The target is a four-helix bundle protein. Its binding site combines helical surface and loops with an extended segment near the N-terminus and a proline-rich tail.

Target sequence: MGSRRNYQRSQPKGESPLHILPVADKMIGFTLSTTDNPKRFPKKIRFSVTNKIQGHALAIYDYLVEANEIFPIMDDQDKADRLKLQRAALTECKKLLHMIQLSKDRGYIDSGTFDYWTKLTVDVKCMTARWYDAERKTGIPVEPAGPIPEG

The starting design is an 89-residue minibinder: GLSEEDELTAKIIIGNYLGYIFKNEEFESGEEAAEKFVELLKKYIDESLLENVKKVTFEQFKKAVKYGGIEFSEEFAKEIYEEEKELLK

The two are predicted to dock like this:
Amino acid sequence: MGSRRNYQRSQPKGESPLHILPVADKMIGFTLSTTDNPKRFPKKIRFSVTNKIQGHALAIYDYLVEANEIFPIMDDQDKADRLKLQRAALTECKKLLHMIQLSKDRGYIDSGTFDYWTKLTVDVKCMTARWYDAERKTGIPVEPAGPIPEG
Amino acid sequence: GLSEEDELTAKIIIGNYLGYIFKNEEFESGEEAAEKFVELLKKYIDESLLENVKKVTFEQFKKAVKYGGIEFSEEFAKEIYEEEKELLK
């Protein structure tokens, strides 16, 4: 009787290895509460500014979740797909940072809100960049596919 | 100890490699699993990154295994950890 009871396969956890998702949740919560305030973000800019900002914040989370769901990495395609999703999250972080700056420049937020909102977003971006760089470097234990023979 | 960045790299290596290994093979002992794990590490991982794997503590190793989607008993995890340390000396 083998030692099968010594281990078992499980579903991957919903958390990233850097605990990025709880940090992204905090950033999203602040983004929504800040931009849902009509005294700061009037309804007249909802479709031009507010929705776009909220879209970037939610997209960051969605891309990170999708990347985390590609596990275990079974081949080069899985790795490429996960890296592409992480890069998409980084791009959305950059877009959100630009919109946070725009929000300050337009007077929608004060300097204290700008600093804190930027910090939350930069934290997510930096953790994602570290995850991306580590994944790029580590390789996968898969034999390279051979050339496809010509028929 | 490892820096935060080096710990992350080691966690990803351990989790990805063990996740792959245990998806494809079954083992009678932690020592057998460690032999396969070290074989793949030496084949695919740069020496500088391998140094990070050598430096993980058992607690860090357990976190990496959890990231890898595998539930090891404490005893089995320790068998793998101790043998991989010996093989990587």

All structures and binding outcomes here are a computer model's predictions, with nothing measured. Each design makes one or two swaps in the parent, the best design so far, and replaces it only by scoring above it.

Design 1 makes K66Q and Y67R in the binder's fourth helix and scores below the parent. K66 lies against the target's K13, while Y67 rests on target P17 and F71 and hydrogen bonds to R82. The variant has no reliable pose. An arginine near R82 may be repelled, but either swap could be responsible.

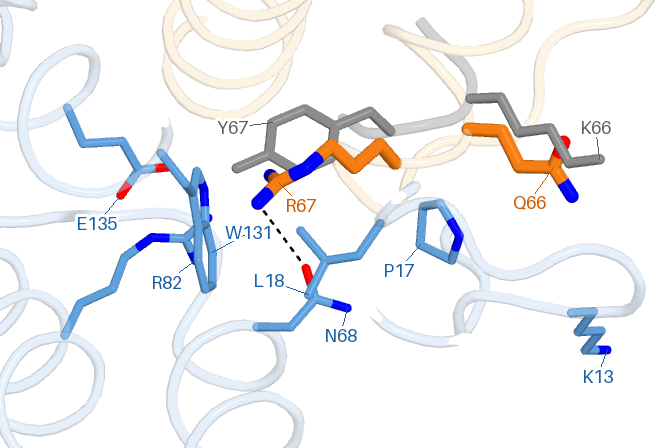
Y67R and K66Q near target K13, P17 and R82, with old side chains gray, new ones orange and target residues blue. Only one of the repeated predictions is pictured each time, with dashes for its possible hydrogen bonds; a bond that most other predictions lack is treated as absent in the text.

Design 2 pairs F22W in the first helix with Y44A in the second, and predicted affinity is lower. The parent sets F22 against target Y7 and Y44 against target P141, whereas the variant cannot be placed with confidence. Alanine gives up a ring suited to covering proline, and tryptophan may be too bulky.

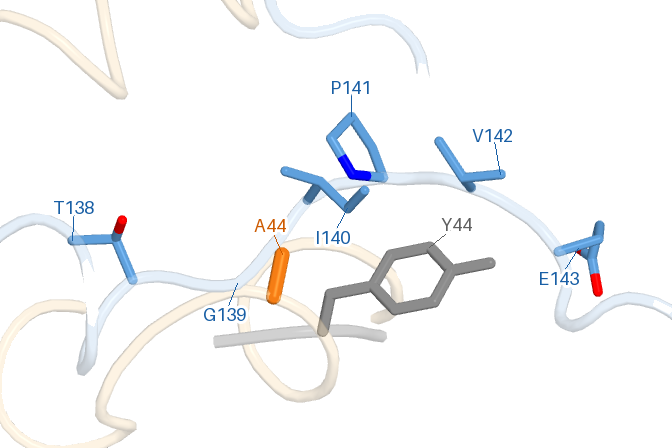
Y44A, overlaid on the parent's pose, near target P141, V142 and E143.

Design 3, the loop swap E28K, scores about level with the parent and is not kept. Neither side chain holds a steady target contact, which may be why reversing the charge matters so little. Binder L49 loses its contact with target K137 at no apparent cost.

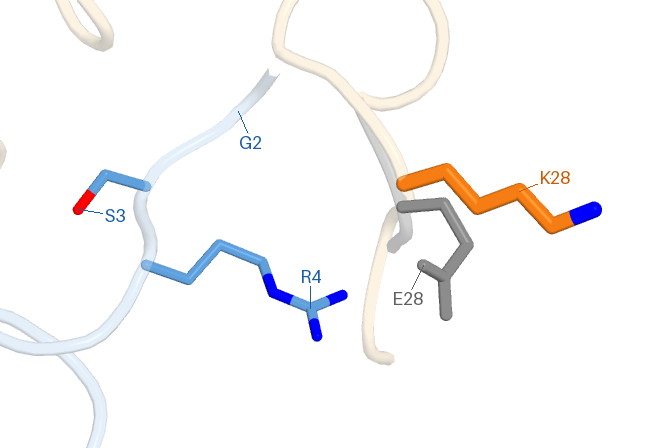
E28K beside target G2, S3 and R4.

Design 4 puts G15R in the first helix, and predicted affinity is higher. Glycine only grazes target F71, while arginine lies across P17 and F71 and hydrogen bonds to N68. Filling this space seems to outweigh the nearby positive charge of target R82. That residue now bonds to binder N16 instead of Y67; binder I12 also gains target W131, and binder K11 stops packing against P17. G15R is carried forward.

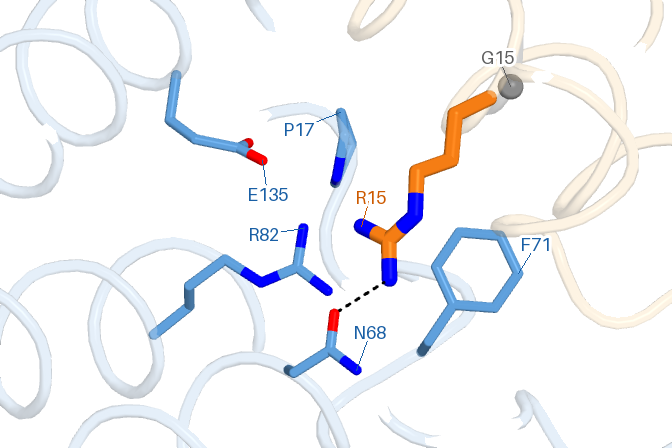
G15R among target P17, N68, F71 and R82.

Design 5, with E26F in a loop, scores far below the parent. E26 only brushes target Y7, and the variant finds no dependable pose, so the contacts do not explain the drop. Possibly an acid suits this arginine-rich stretch of the target better than a greasy ring.

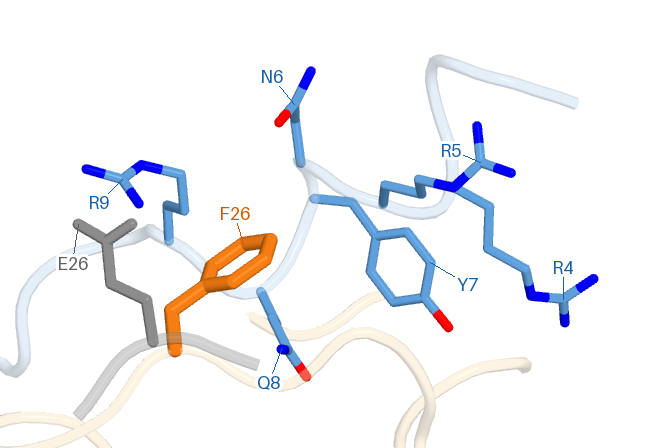
E26F near target R4, R5, Y7 and R9.

Design 6 combines E26F with Y44D, and predicted affinity is lower. In this parent, Y44 covers target P141, V142 and E143 and hydrogen bonds to E143. Aspartate would remove the ring and bring like charges together. The drop is smaller than for E26F alone, but with neither variant reliably placed, that is poor evidence that Y44D helps.

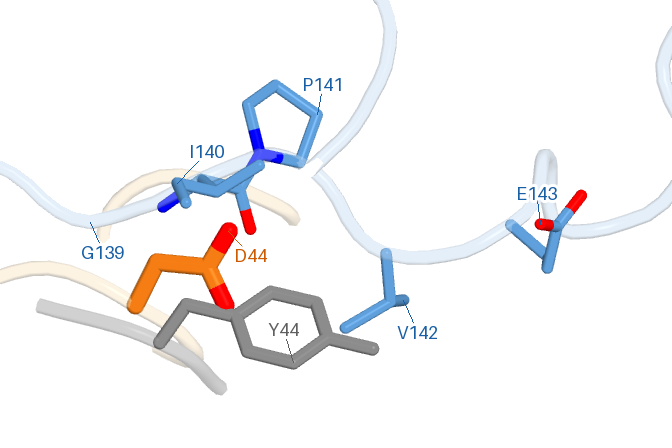
Y44D beside target P141, V142 and E143.

Design 7 introduces L40P in the second helix, and predicted affinity is far lower. Leucine sits against target P141, and no trustworthy pose emerges with proline. Proline lacks the backbone NH that helical hydrogen bonding needs, so it may distort the helix that also carries binder K43 and Y44.

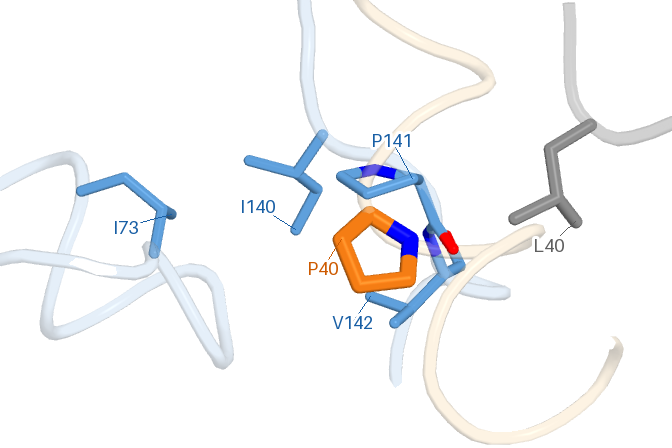
L40P, overlaid on the parent's pose, near target I140, P141 and V142.

Design 8 makes N16A in the first helix and K43I in the second, and scores far below the parent. N16 hydrogen bonds to target R82 and E135, and K43 forms a salt bridge with target E143. The variant's placement is uncertain, but neither nonpolar replacement could make those bonds. Which loss matters more is unresolved.

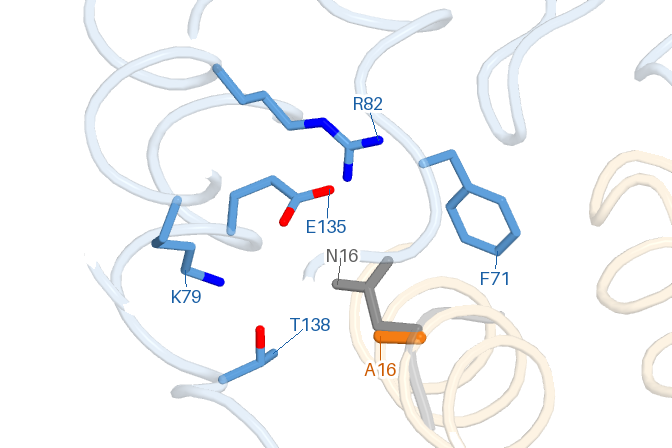
N16A, overlaid on the parent's pose, near target R82 and E135.

Design 9, I12V in the first helix, scores above the parent. Isoleucine touches target W131 and E135, while valine touches A134 and E135. One carbon smaller but still branched and hydrophobic, valine may settle more comfortably against this target helix. I12V joins the parent.

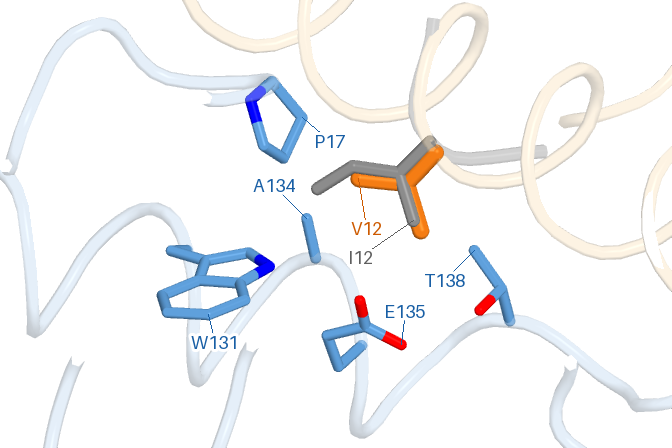
I12V against target W131, A134 and E135.

Design 10 brings together E25P in a loop and L49F in the third helix, and predicted affinity is much lower. Both original residues are peripheral, with E25 skimming target Y7 and L49 skimming K137 and T138. The variant has no reliable pose, and such faint contacts explain little. Backbone strain or crowding within the binder is possible.

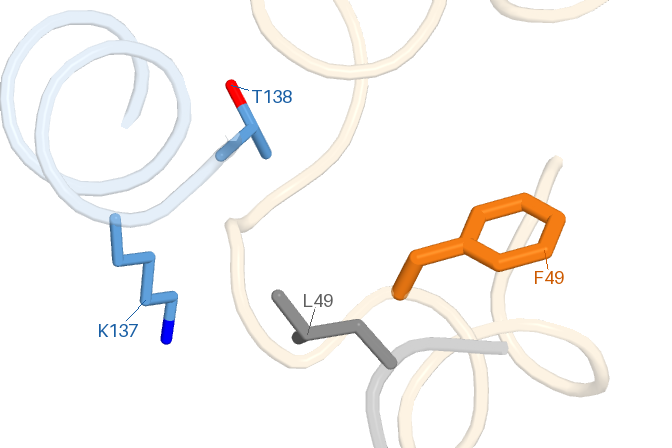
L49F, overlaid on the parent's pose, near target K137 and T138.

Design 11 makes R15L and G19M in the first helix and scores far below the parent. Leucine keeps arginine's contact with target F71 but loses P17 and the bond to N68. Methionine presses on F71, which glycine only grazed. Binder N16 also loses its bonds to target R82 and E135, and binder V12 leaves target A134. Hydrophobic bulk seems a poor substitute for this polar network, though the swaps are not tested separately.

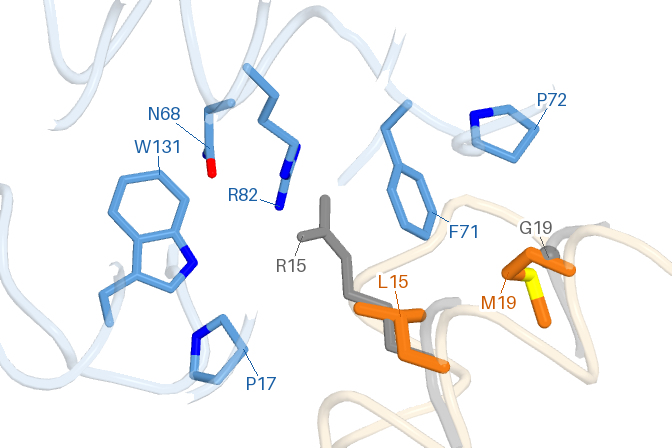
R15L and G19M near target P17, N68, F71 and R82.

For design 12, with G19V and Y44V, predicted affinity is far lower. G19 sits just within reach of target F71 and P72, and Y44 spans target P141 to E143. The variant cannot be confidently placed. Valine may be too large at the first position, too short at the second, or both.

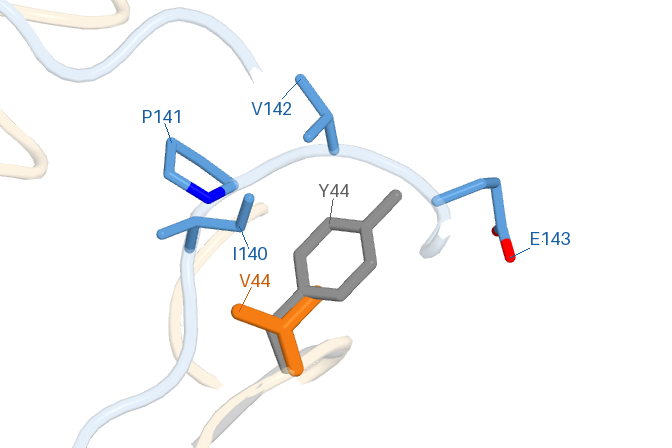
Y44V, overlaid on the parent's pose, near target P141, V142 and E143.

Design 13 places I45F in the loop after the second helix and scores far below the parent. Isoleucine has no steady target contact in this parent. Phenylalanine reaches target T138, but binder L40 loses target P141. The larger ring may gain its own contact by disturbing more useful packing nearby.

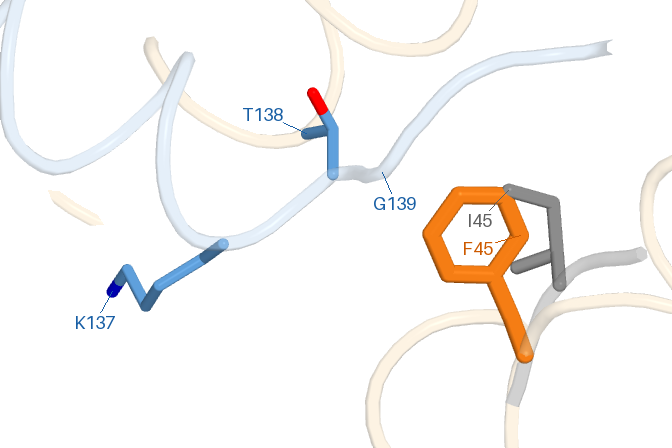
I45F beside target K137, T138 and G139.

Design 14 pairs I13L in the first helix with K63E in the fourth, and predicted affinity is higher. Position 13 touches target T138 before and after, and position 63 has no steady partner in either design, so the contacts leave the gain unexplained. Leucine's greater preference for helices or the shift in charge could contribute. Both swaps are kept.

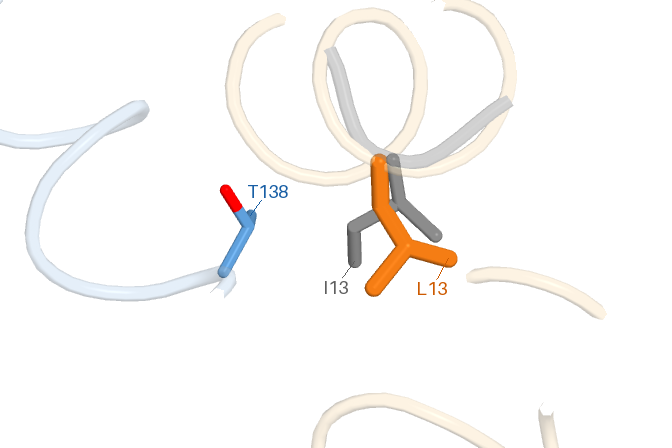
I13L against target T138.

Design 15, with S3T in the opening loop and N24K in the first helix, scores above the parent. Position 3 makes no steady contact either way. Asparagine hardly reaches target R9 and M74, whereas lysine lies against M74, plausibly using its long hydrocarbon stem. Binder F27 loses a backbone hydrogen bond to target Y7. The new packing could explain the gain, but neither swap is isolated, and both carry forward.

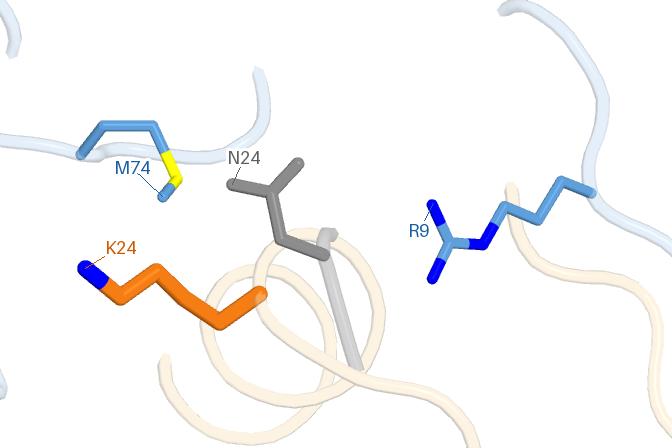
N24K near target R9 and M74.

Design 16 makes T9H in the first helix, and predicted affinity is lower. Threonine lightly touches target A134, K137 and T138, while histidine packs against A134 and K137. More contact is not necessarily favorable: the ring may crowd the helix or bury polar atoms without a partner.

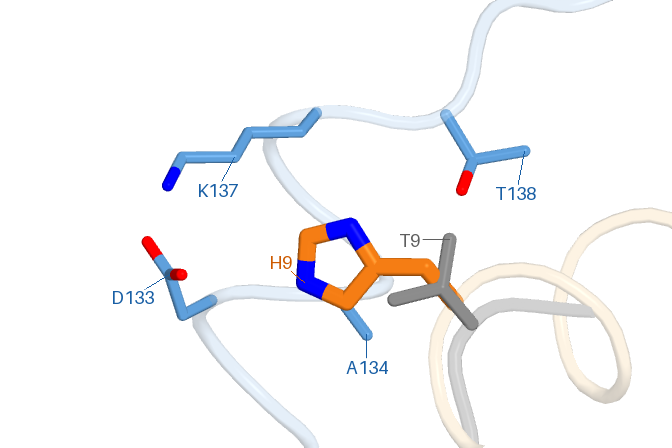
T9H facing target A134, K137 and T138.

Design 17, the loop swap E28D, leaves predicted affinity essentially unchanged and is not kept. E28 makes a backbone hydrogen bond to target S3 in this parent, while aspartate only grazes target R5. Binder F27 regains its bond to target Y7, so the changes may offset each other.

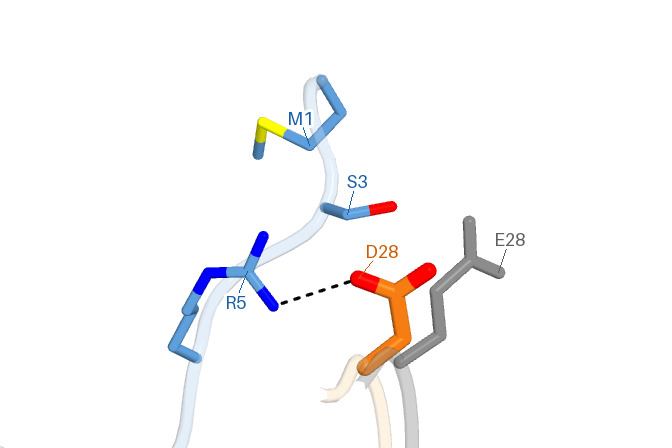
E28D near target M1, S3 and R5.

Design 18 combines K23R in the first helix with G68K in the fourth and scores far below the parent. Arginine keeps lysine's contacts with target P72 and M74. G68 only brushes target F71, whereas K68 meets target P12 and forms a salt bridge with E69. The pose shifts, however: binder R15 and Y44 lose hydrogen bonds to target N68 and E143 respectively, and binder Y67 leaves target S16. The new contacts may pull the binder out of register, though K23R could share the blame.

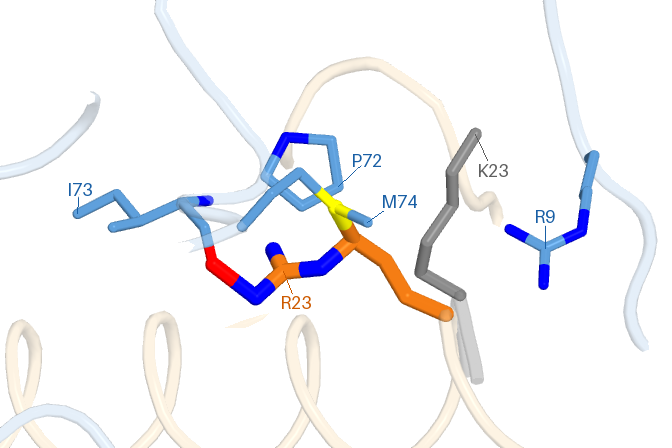
K23R beside target P72, I73 and M74.

The best design overall is design 15, which carries S3T, I12V, I13L, G15R, N24K and K63E. Its predicted affinity is far higher than that of the starting design, and its interface is modelled with confidence.

Final sequence: GLTEEDELTAKVLIRNYLGYIFKKEEFESGEEAAEKFVELLKKYIDESLLENVKKVTFEQFKEAVKYGGIEFSEEFAKEIYEEEKELLK

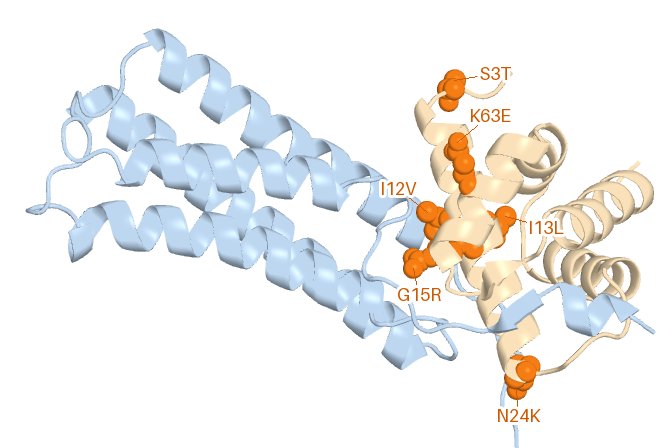
The final complex, with the target pale blue, the binder pale orange and side chains that differ from the start as orange spheres.

The predictions favor a binder whose first helix carries the center of the interface. They prefer valine to isoleucine at position 12, against target A134 and E135, and arginine at 15, long enough to cover target P17 and F71 while bonding to N68. Asparagine at 16 bridges target R82 and E135. Leucine at 13 on target T138 and lysine at 24 on target M74 also fit, though each is supported only as half of a pair.

On the target's tail, the favored design surrounds P141 with the rings and hydrophobic side chains of binder Y17, Y20, L40 and Y44, while binder K43 and Y44 bond to target E143. Toward the target's N-terminus, binder Y67 covers P17, and binder F22, F72 and F76 gather around Y7. Binder G69, E71 and S73 pair with the target's backbone, and binder E26 forms a salt bridge with target R4.

The predictions disfavor proline at binder position 40, phenylalanine at 26 or 45, and histidine at 9. Paired swaps also caution against shrinking Y44, stripping the polar groups from 15, 16 and 43, or enlarging the glycines at 19 and 68, whereas position 28 tolerates either charge. Above all, they disfavor new contacts that come at the cost of the central hydrogen bonds or the packing on target P141.